The target is a periplasmic protein. The site is one face of a β-sheet and its bordering loops, where valine, leucine and methionine side chains lie among small polar and charged ones.

Target sequence: MKHIFLLLLAFTFNAGAASTYTKEQLNDMAAAGKYPEQESPVTKSIEAVSFSECKSSTLNVLNQVSGNYPAKEVVNTGVLYVVKILTNDGVIMVSCSEPDNKKVVTQSSYK

The binder is a 75-residue miniprotein that lays two helices against this face.

Starting sequence: DPSPTPAQREAAKKLIAALVRKMERLSEMKRRLRAAMAAQGPGGGTPAQRARFRRLSRRLRRLFPTILALLMRYF

The predicted pose of the binder on its target:
Amino acid sequence: MKHIFLLLLAFTFNAGAASTYTKEQLNDMAAAGKYPEQESPVTKSIEAVSFSECKSSTLNVLNQVSGNYPAKEVVNTGVLYVVKILTNDGVIMVSCSEPDNKKVVTQSSYK
Amino acid sequence: DPSPTPAQREAAKKLIAALVRKMERLSEMKRRLRAAMAAQGPGGGTPAQRARFRRLSRRLRRLFPTILALLMRYF
């Protein structure tokens, strides 16, 4: 096969500037049922931690941001606890897994 | 890049719920197997039980990333 000469894939890195929003803008969007467009999520951290400890710390963060930033419990069961928070520069998702004893934090920057 | 519709989110919610129920079932099976292995004394468990425990652990490990991917895509 003689195709090795031919495929030039342009490797482009789209280092676009992420948009930011104020707390007021985010709450106005959420009230209107509108949300900022997001880039693909990036894993920010993976931590070995018990489910109860992960859920407790995550619930504390949720309670601290409630009334300020849009935030909600997406999943709340005995094996999985997941919270999303809309921050100024992206959506943070915190996920707690009971069987894995893991806390995973992801961020999706705004487009 | 269409945002998920309410109908798409509802379907994803049902799928996530089903996967979480499977996660619960497999976690319970793993706990029961661990107890059965421990009942045979320290370092207990037959080779067959240990192999089954590894298979259950692998299945559980695959569920979490699958659920996360759905959450990130639809929620």

All structures and binding effects here are computed, and none is measured. Each design is compared with the parent, meaning the best design so far, and every change is made in the binder.

## Design 1: L71Y

Binder Leu71, on helix 2, sits against target Val75, Val82 and Met93. Under L71Y, predicted affinity goes down sharply. The tyrosine keeps target Val75 and Met93 and reaches Val74, hydrogen-bonding to its backbone, but loses Val82. I suspect the long, flat ring fits this hydrophobic patch too poorly for a hydrogen bond to compensate.

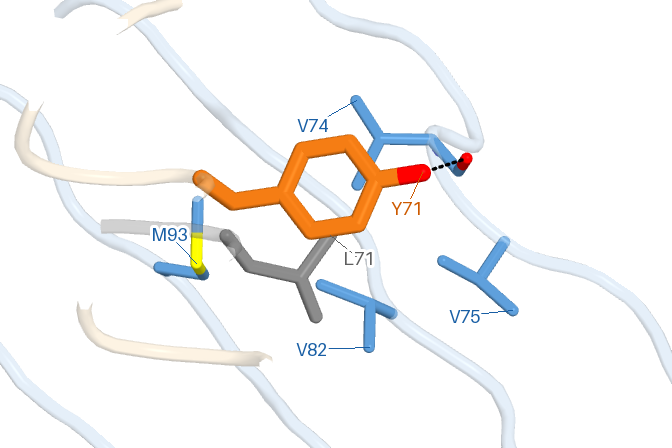
L71Y beside target Val74, Val75, Val82 and Met93, with the old side chain gray, the new one orange and target residues blue. Dashes in these pictures mark polar contacts in a single prediction; the text follows the consensus of the predictions, so the two can differ.

## Design 2: S27H

Binder Ser27, on helix 1, hydrogen-bonds to target Glu98. If I had to sum up the prediction for S27H in a word, it'd be neutral. Histidine keeps that bond and adds contact with target Val79, while helix 2 gives up contacts with target Val75 and Met93. These may cancel, and serine stays.

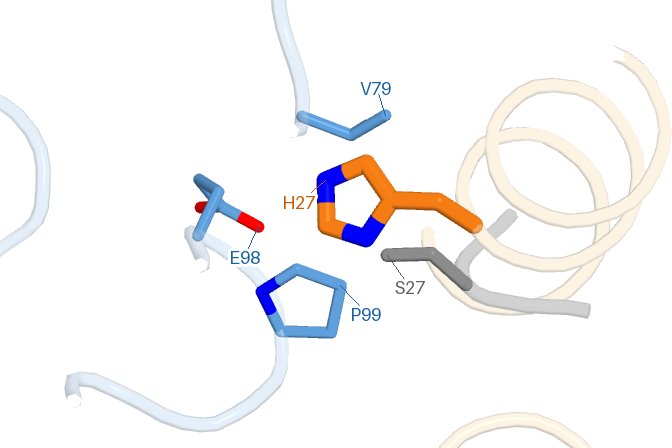
S27H with target Val79, Glu98 and Pro99.

## Design 3: L68F

Binder Leu68, on helix 2, rests on target Val104. Here's my read on L68F: probably a large loss in modelled affinity. The ring touches target Ser95, Val104 and Thr106, but binder Met72 loses Thr106. The extra bulk may disturb how the helix lies on the sheet.

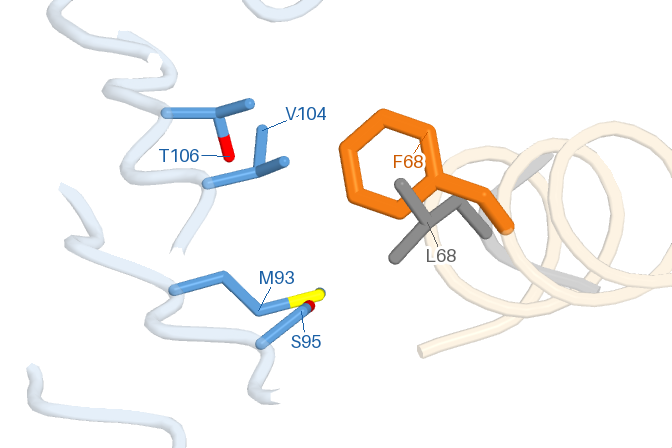
L68F with target Met93, Ser95, Val104 and Thr106.

## Design 4: E24D

Binder Glu24, on helix 1, lies against target Val79. Under E24D, computed affinity goes down. Aspartate, with the same charge and one methylene fewer, only grazes target Thr77 and Val79, and binder Leu71 loses target Val75. In this parent, glutamate's reach seems useful.

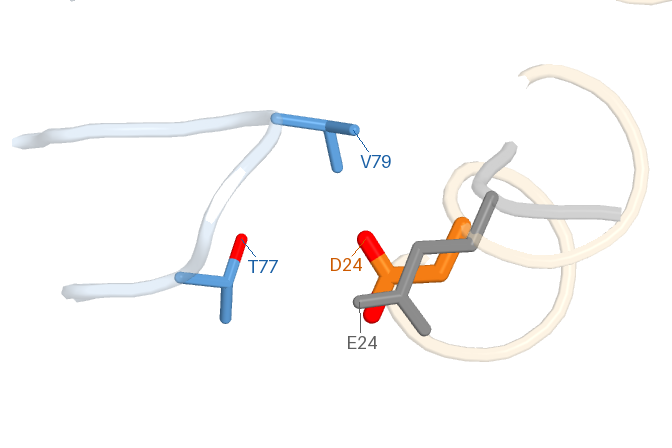
E24D with target Thr77 and Val79.

## Design 5: F64N

Binder Phe64, on helix 2, spans target Leu80, Ser95, Ser97, Asp100 and Val104. Summed up briefly, the prediction for F64N is much worse. The complex cannot be modelled reliably, so I can't assign new contacts. A small polar amide presumably cannot replace the ring's broad nonpolar surface.

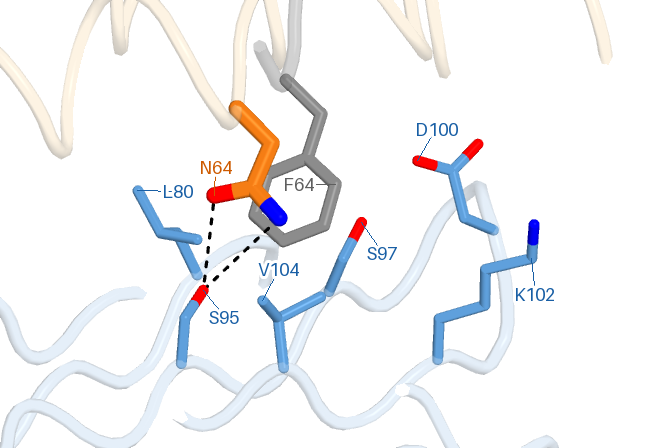
F64N with target Leu80, Ser95, Ser97, Asp100, Lys102 and Val104.

## Design 6: V20Y

Binder Val20, on helix 1, touches Thr77 in a target loop. My read on V20Y is that expected affinity falls a long way. The binder's placement is too uncertain to describe contacts, though tyrosine may simply be too large for the space beside the loop.

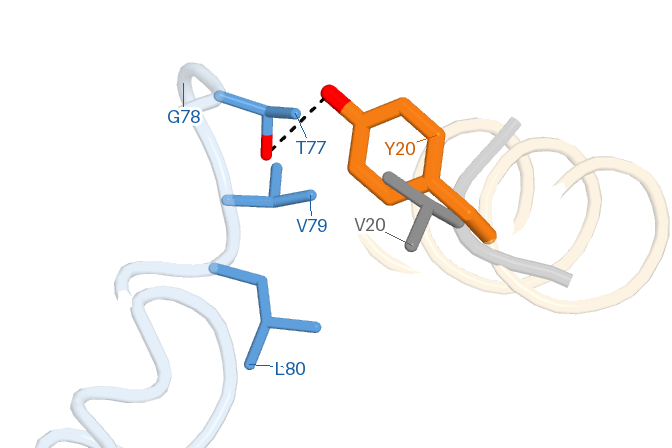
V20Y with target Thr77, Gly78, Val79 and Leu80.

## Design 7: T66R

Binder Thr66, on helix 2, makes no consistent contact with the target. Under T66R, predicted affinity goes up, and this design becomes the parent. Arginine makes no lasting contact either, so the interface doesn't explain the gain. It generally suits a helix better than β-branched threonine does, which could help.

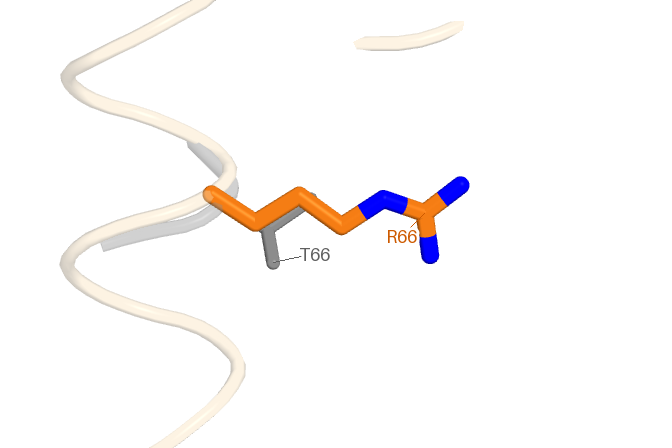
T66R, with no target residue near enough to draw.

## Design 8: F75V

Binder Phe75, the last residue of the chain, has a backbone hydrogen bond with target Lys84. In a word, the computed result for F75V is better, and the change joins T66R in the parent. The valine trades that bond for contact with target Val74. Binder Leu71 picks up a backbone hydrogen bond with target Lys84, and binder Met23 reaches target Leu80. A smaller terminal residue may let the binder settle more snugly.

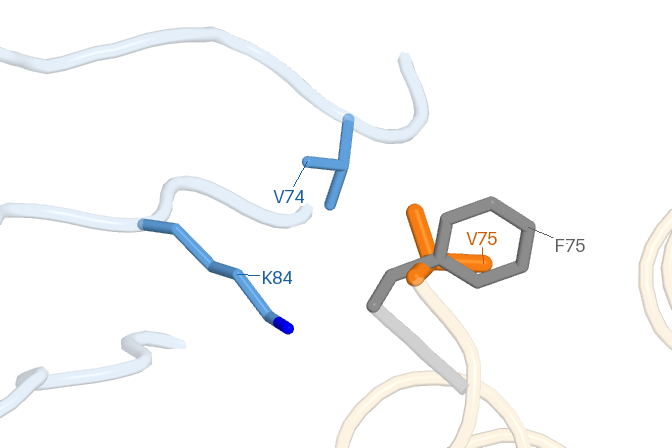
F75V with target Val74 and Lys84.

## Design 9: L71F

Binder Leu71 now has its bond to target Lys84 as well as its contacts with target Val75, Val82 and Met93. Here's my read on L71F: probably a loss in predicted affinity. The ring adds target Val74, but the Lys84 bond shifts to the binder's last residue. Binder Leu68 also loses target Met93 and Ser95, and binder Met23 loses target Leu80. Both aromatics tried here fall short, suggesting that ring shape is a problem even without a hydroxyl.

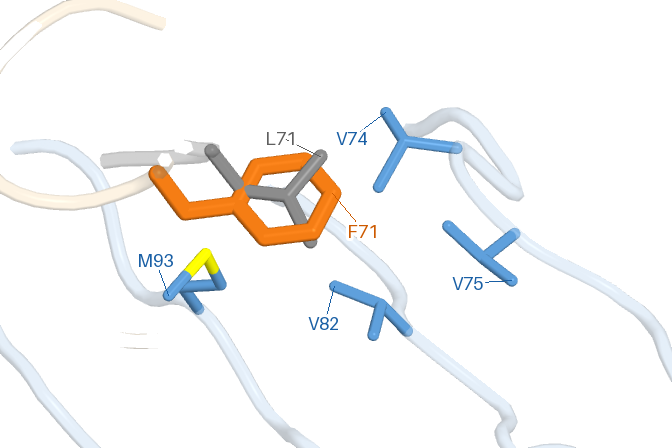
L71F with target Val74, Val75, Val82 and Met93.

## Design 10: M23F

Binder Met23, on helix 1, meets target Val79, Leu80 and Pro99. Under M23F, modelled affinity rises, and the change is carried forward. Phenylalanine keeps the same partners, and its rigid ring may fill the space between them better. Nearby, binder Glu24, Ser27 and Phe64 gain contact with target Thr77, Val79 and Cys96, respectively. In exchange, binder Ser27 loses its hydrogen bond to target Glu98, and binder Met72 leaves target Thr106.

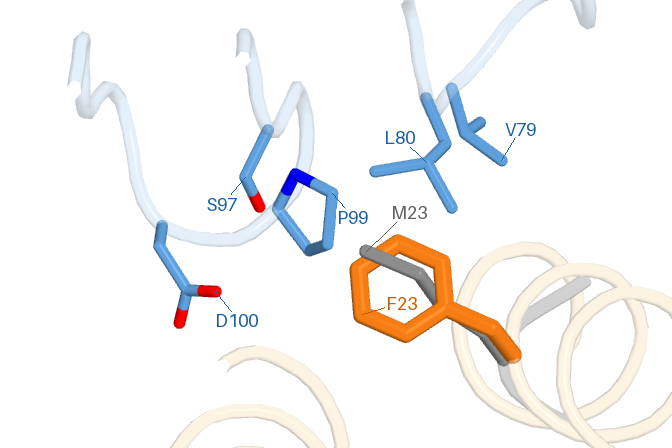
M23F with target Val79, Leu80, Ser97, Pro99 and Asp100.

## Design 11: F23Y

Binder Phe23 now covers target Val79, Leu80 and Pro99. My one word for the predicted effect of F23Y would be neutral. Tyrosine holds those contacts and hydrogen-bonds to target Ser97, while binder Phe64 loses target Cys96. The new bond may only repay the cost of taking the hydroxyl out of water. Phenylalanine stays.

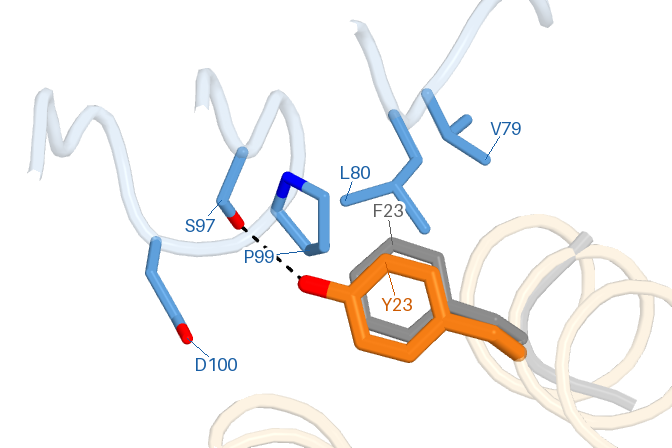
F23Y with target Val79, Leu80, Ser97, Pro99 and Asp100.

## Design 12: D1Q

Binder Asp1, in the opening loop, has a backbone hydrogen bond with target Lys111. I read D1Q as probably making no real difference to computed affinity. Glutamine keeps the bond, which likely depends little on the side chain. The parent is unchanged.

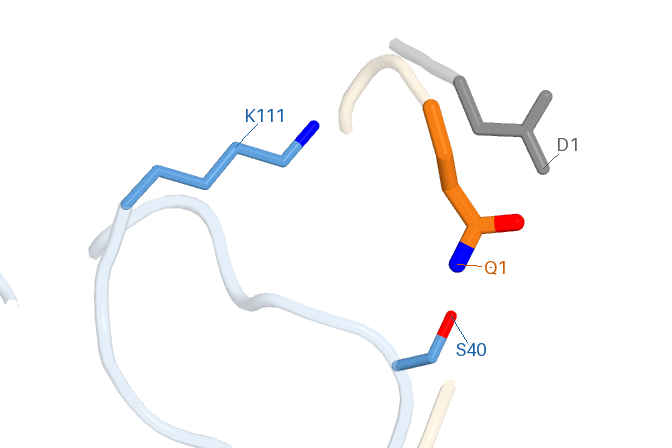
D1Q with target Ser40 and Lys111.

## Design 13: S3K

Binder Ser3, in the same loop, just brushes target Glu37. Under S3K, expected affinity holds steady. Lysine is just as loosely engaged, so the opposite charges apparently form no useful salt bridge. Binder Met72 trades target Val91, Gln107 and Ser108 for Thr106, and binder Phe64 gains target Lys102, to no net benefit. Serine stays.

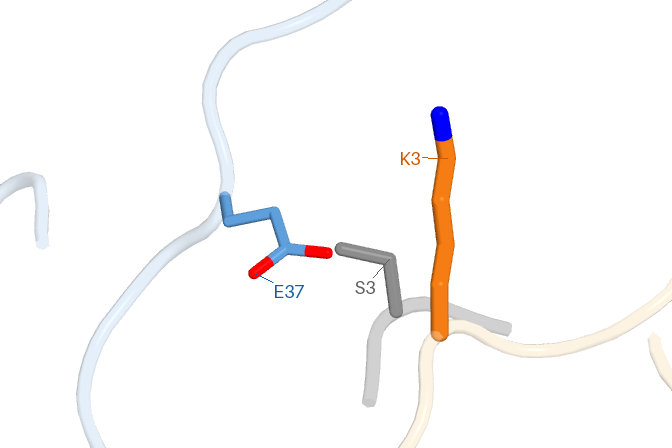
S3K with target Glu37.

## Design 14: E24D

Binder Glu24 touches both target Thr77 and Val79 in the current parent. This time, my word for the E24D prediction is neutral. Aspartate keeps both contacts and hydrogen-bonds to target Thr77, and binder Val20 gains target Leu80. The changes adopted since design 4 may have brought the loop within reach of a shorter side chain, a reminder that a substitution's effect can depend on its parent. Glutamate is retained.

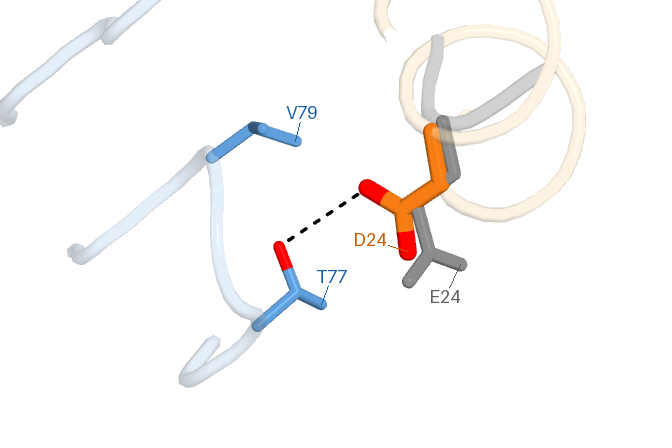
E24D with target Thr77 and Val79.

## Design 15: R61S

Binder Arg61, on helix 2, makes only glancing contact with target Asp100. Here's my read on R61S: probably no real difference in modelled affinity. Serine is equally marginal, which suggests the charge pair contributes little. The parent keeps arginine.

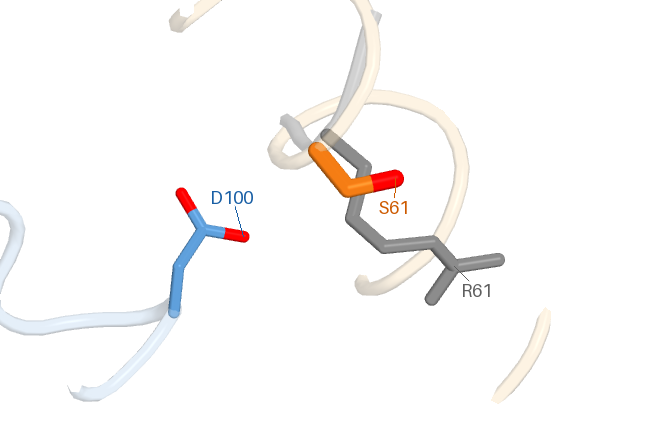
R61S with target Asp100.

## Design 16: K30E

Binder Lys30, on helix 1, hydrogen-bonds to the backbone of target Pro99. Under K30E, predicted affinity stays level. Glutamate cannot donate that bond and only skims the proline, so the bond is probably worth little, perhaps because water competes for it. Lysine stays.

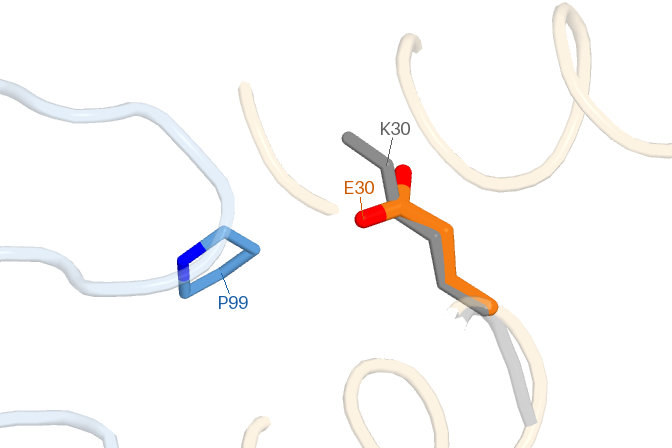
K30E with target Pro99.

## What the target wants

The best overall is design 10, which carries T66R, F75V and M23F. It is predicted to bind far better than the start, with a confidently modelled interface.

Final sequence: DPSPTPAQREAAKKLIAALVRKFERLSEMKRRLRAAMAAQGPGGGTPAQRARFRRLSRRLRRLFPRILALLMRYV

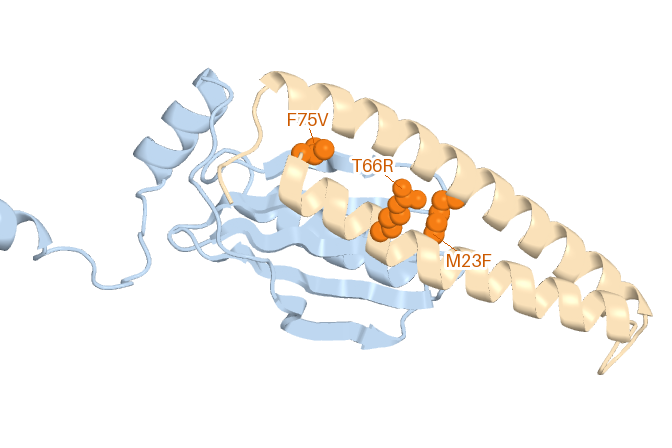
The whole final complex, with the target pale blue, the binder pale orange and the side chains that differ from the start as orange spheres.

The predictions favor a hydrophobic binder face with side chains sized to each spot. On helix 2, Phe64 supplies a broad ring over target Leu80, Val104 and Ser95 through Ser97. Leucines suit binder positions 68 and 71, against the sheet's methionine and valines. Binder Leu60, Ile67 and Met72 complete this face, though they go untested.

On helix 1, the predictions favor an aromatic at 23 against target Val79, Leu80 and Pro99, and a compact valine at 20. Glutamate is the safer choice at binder position 24, since aspartate matches it in only one of two parents. Valine is preferred to phenylalanine at the binder's C-terminus, and arginine to threonine at 66, away from direct contact.

The polar and charge swaps tried at binder positions 1, 3, 27, 30 and 61 make little predicted difference, and an added hydrogen bond is no assurance of a gain. What the predictions argue against is aromatic bulk at binder positions 20, 68 and 71, and a small polar residue in place of the ring at 64.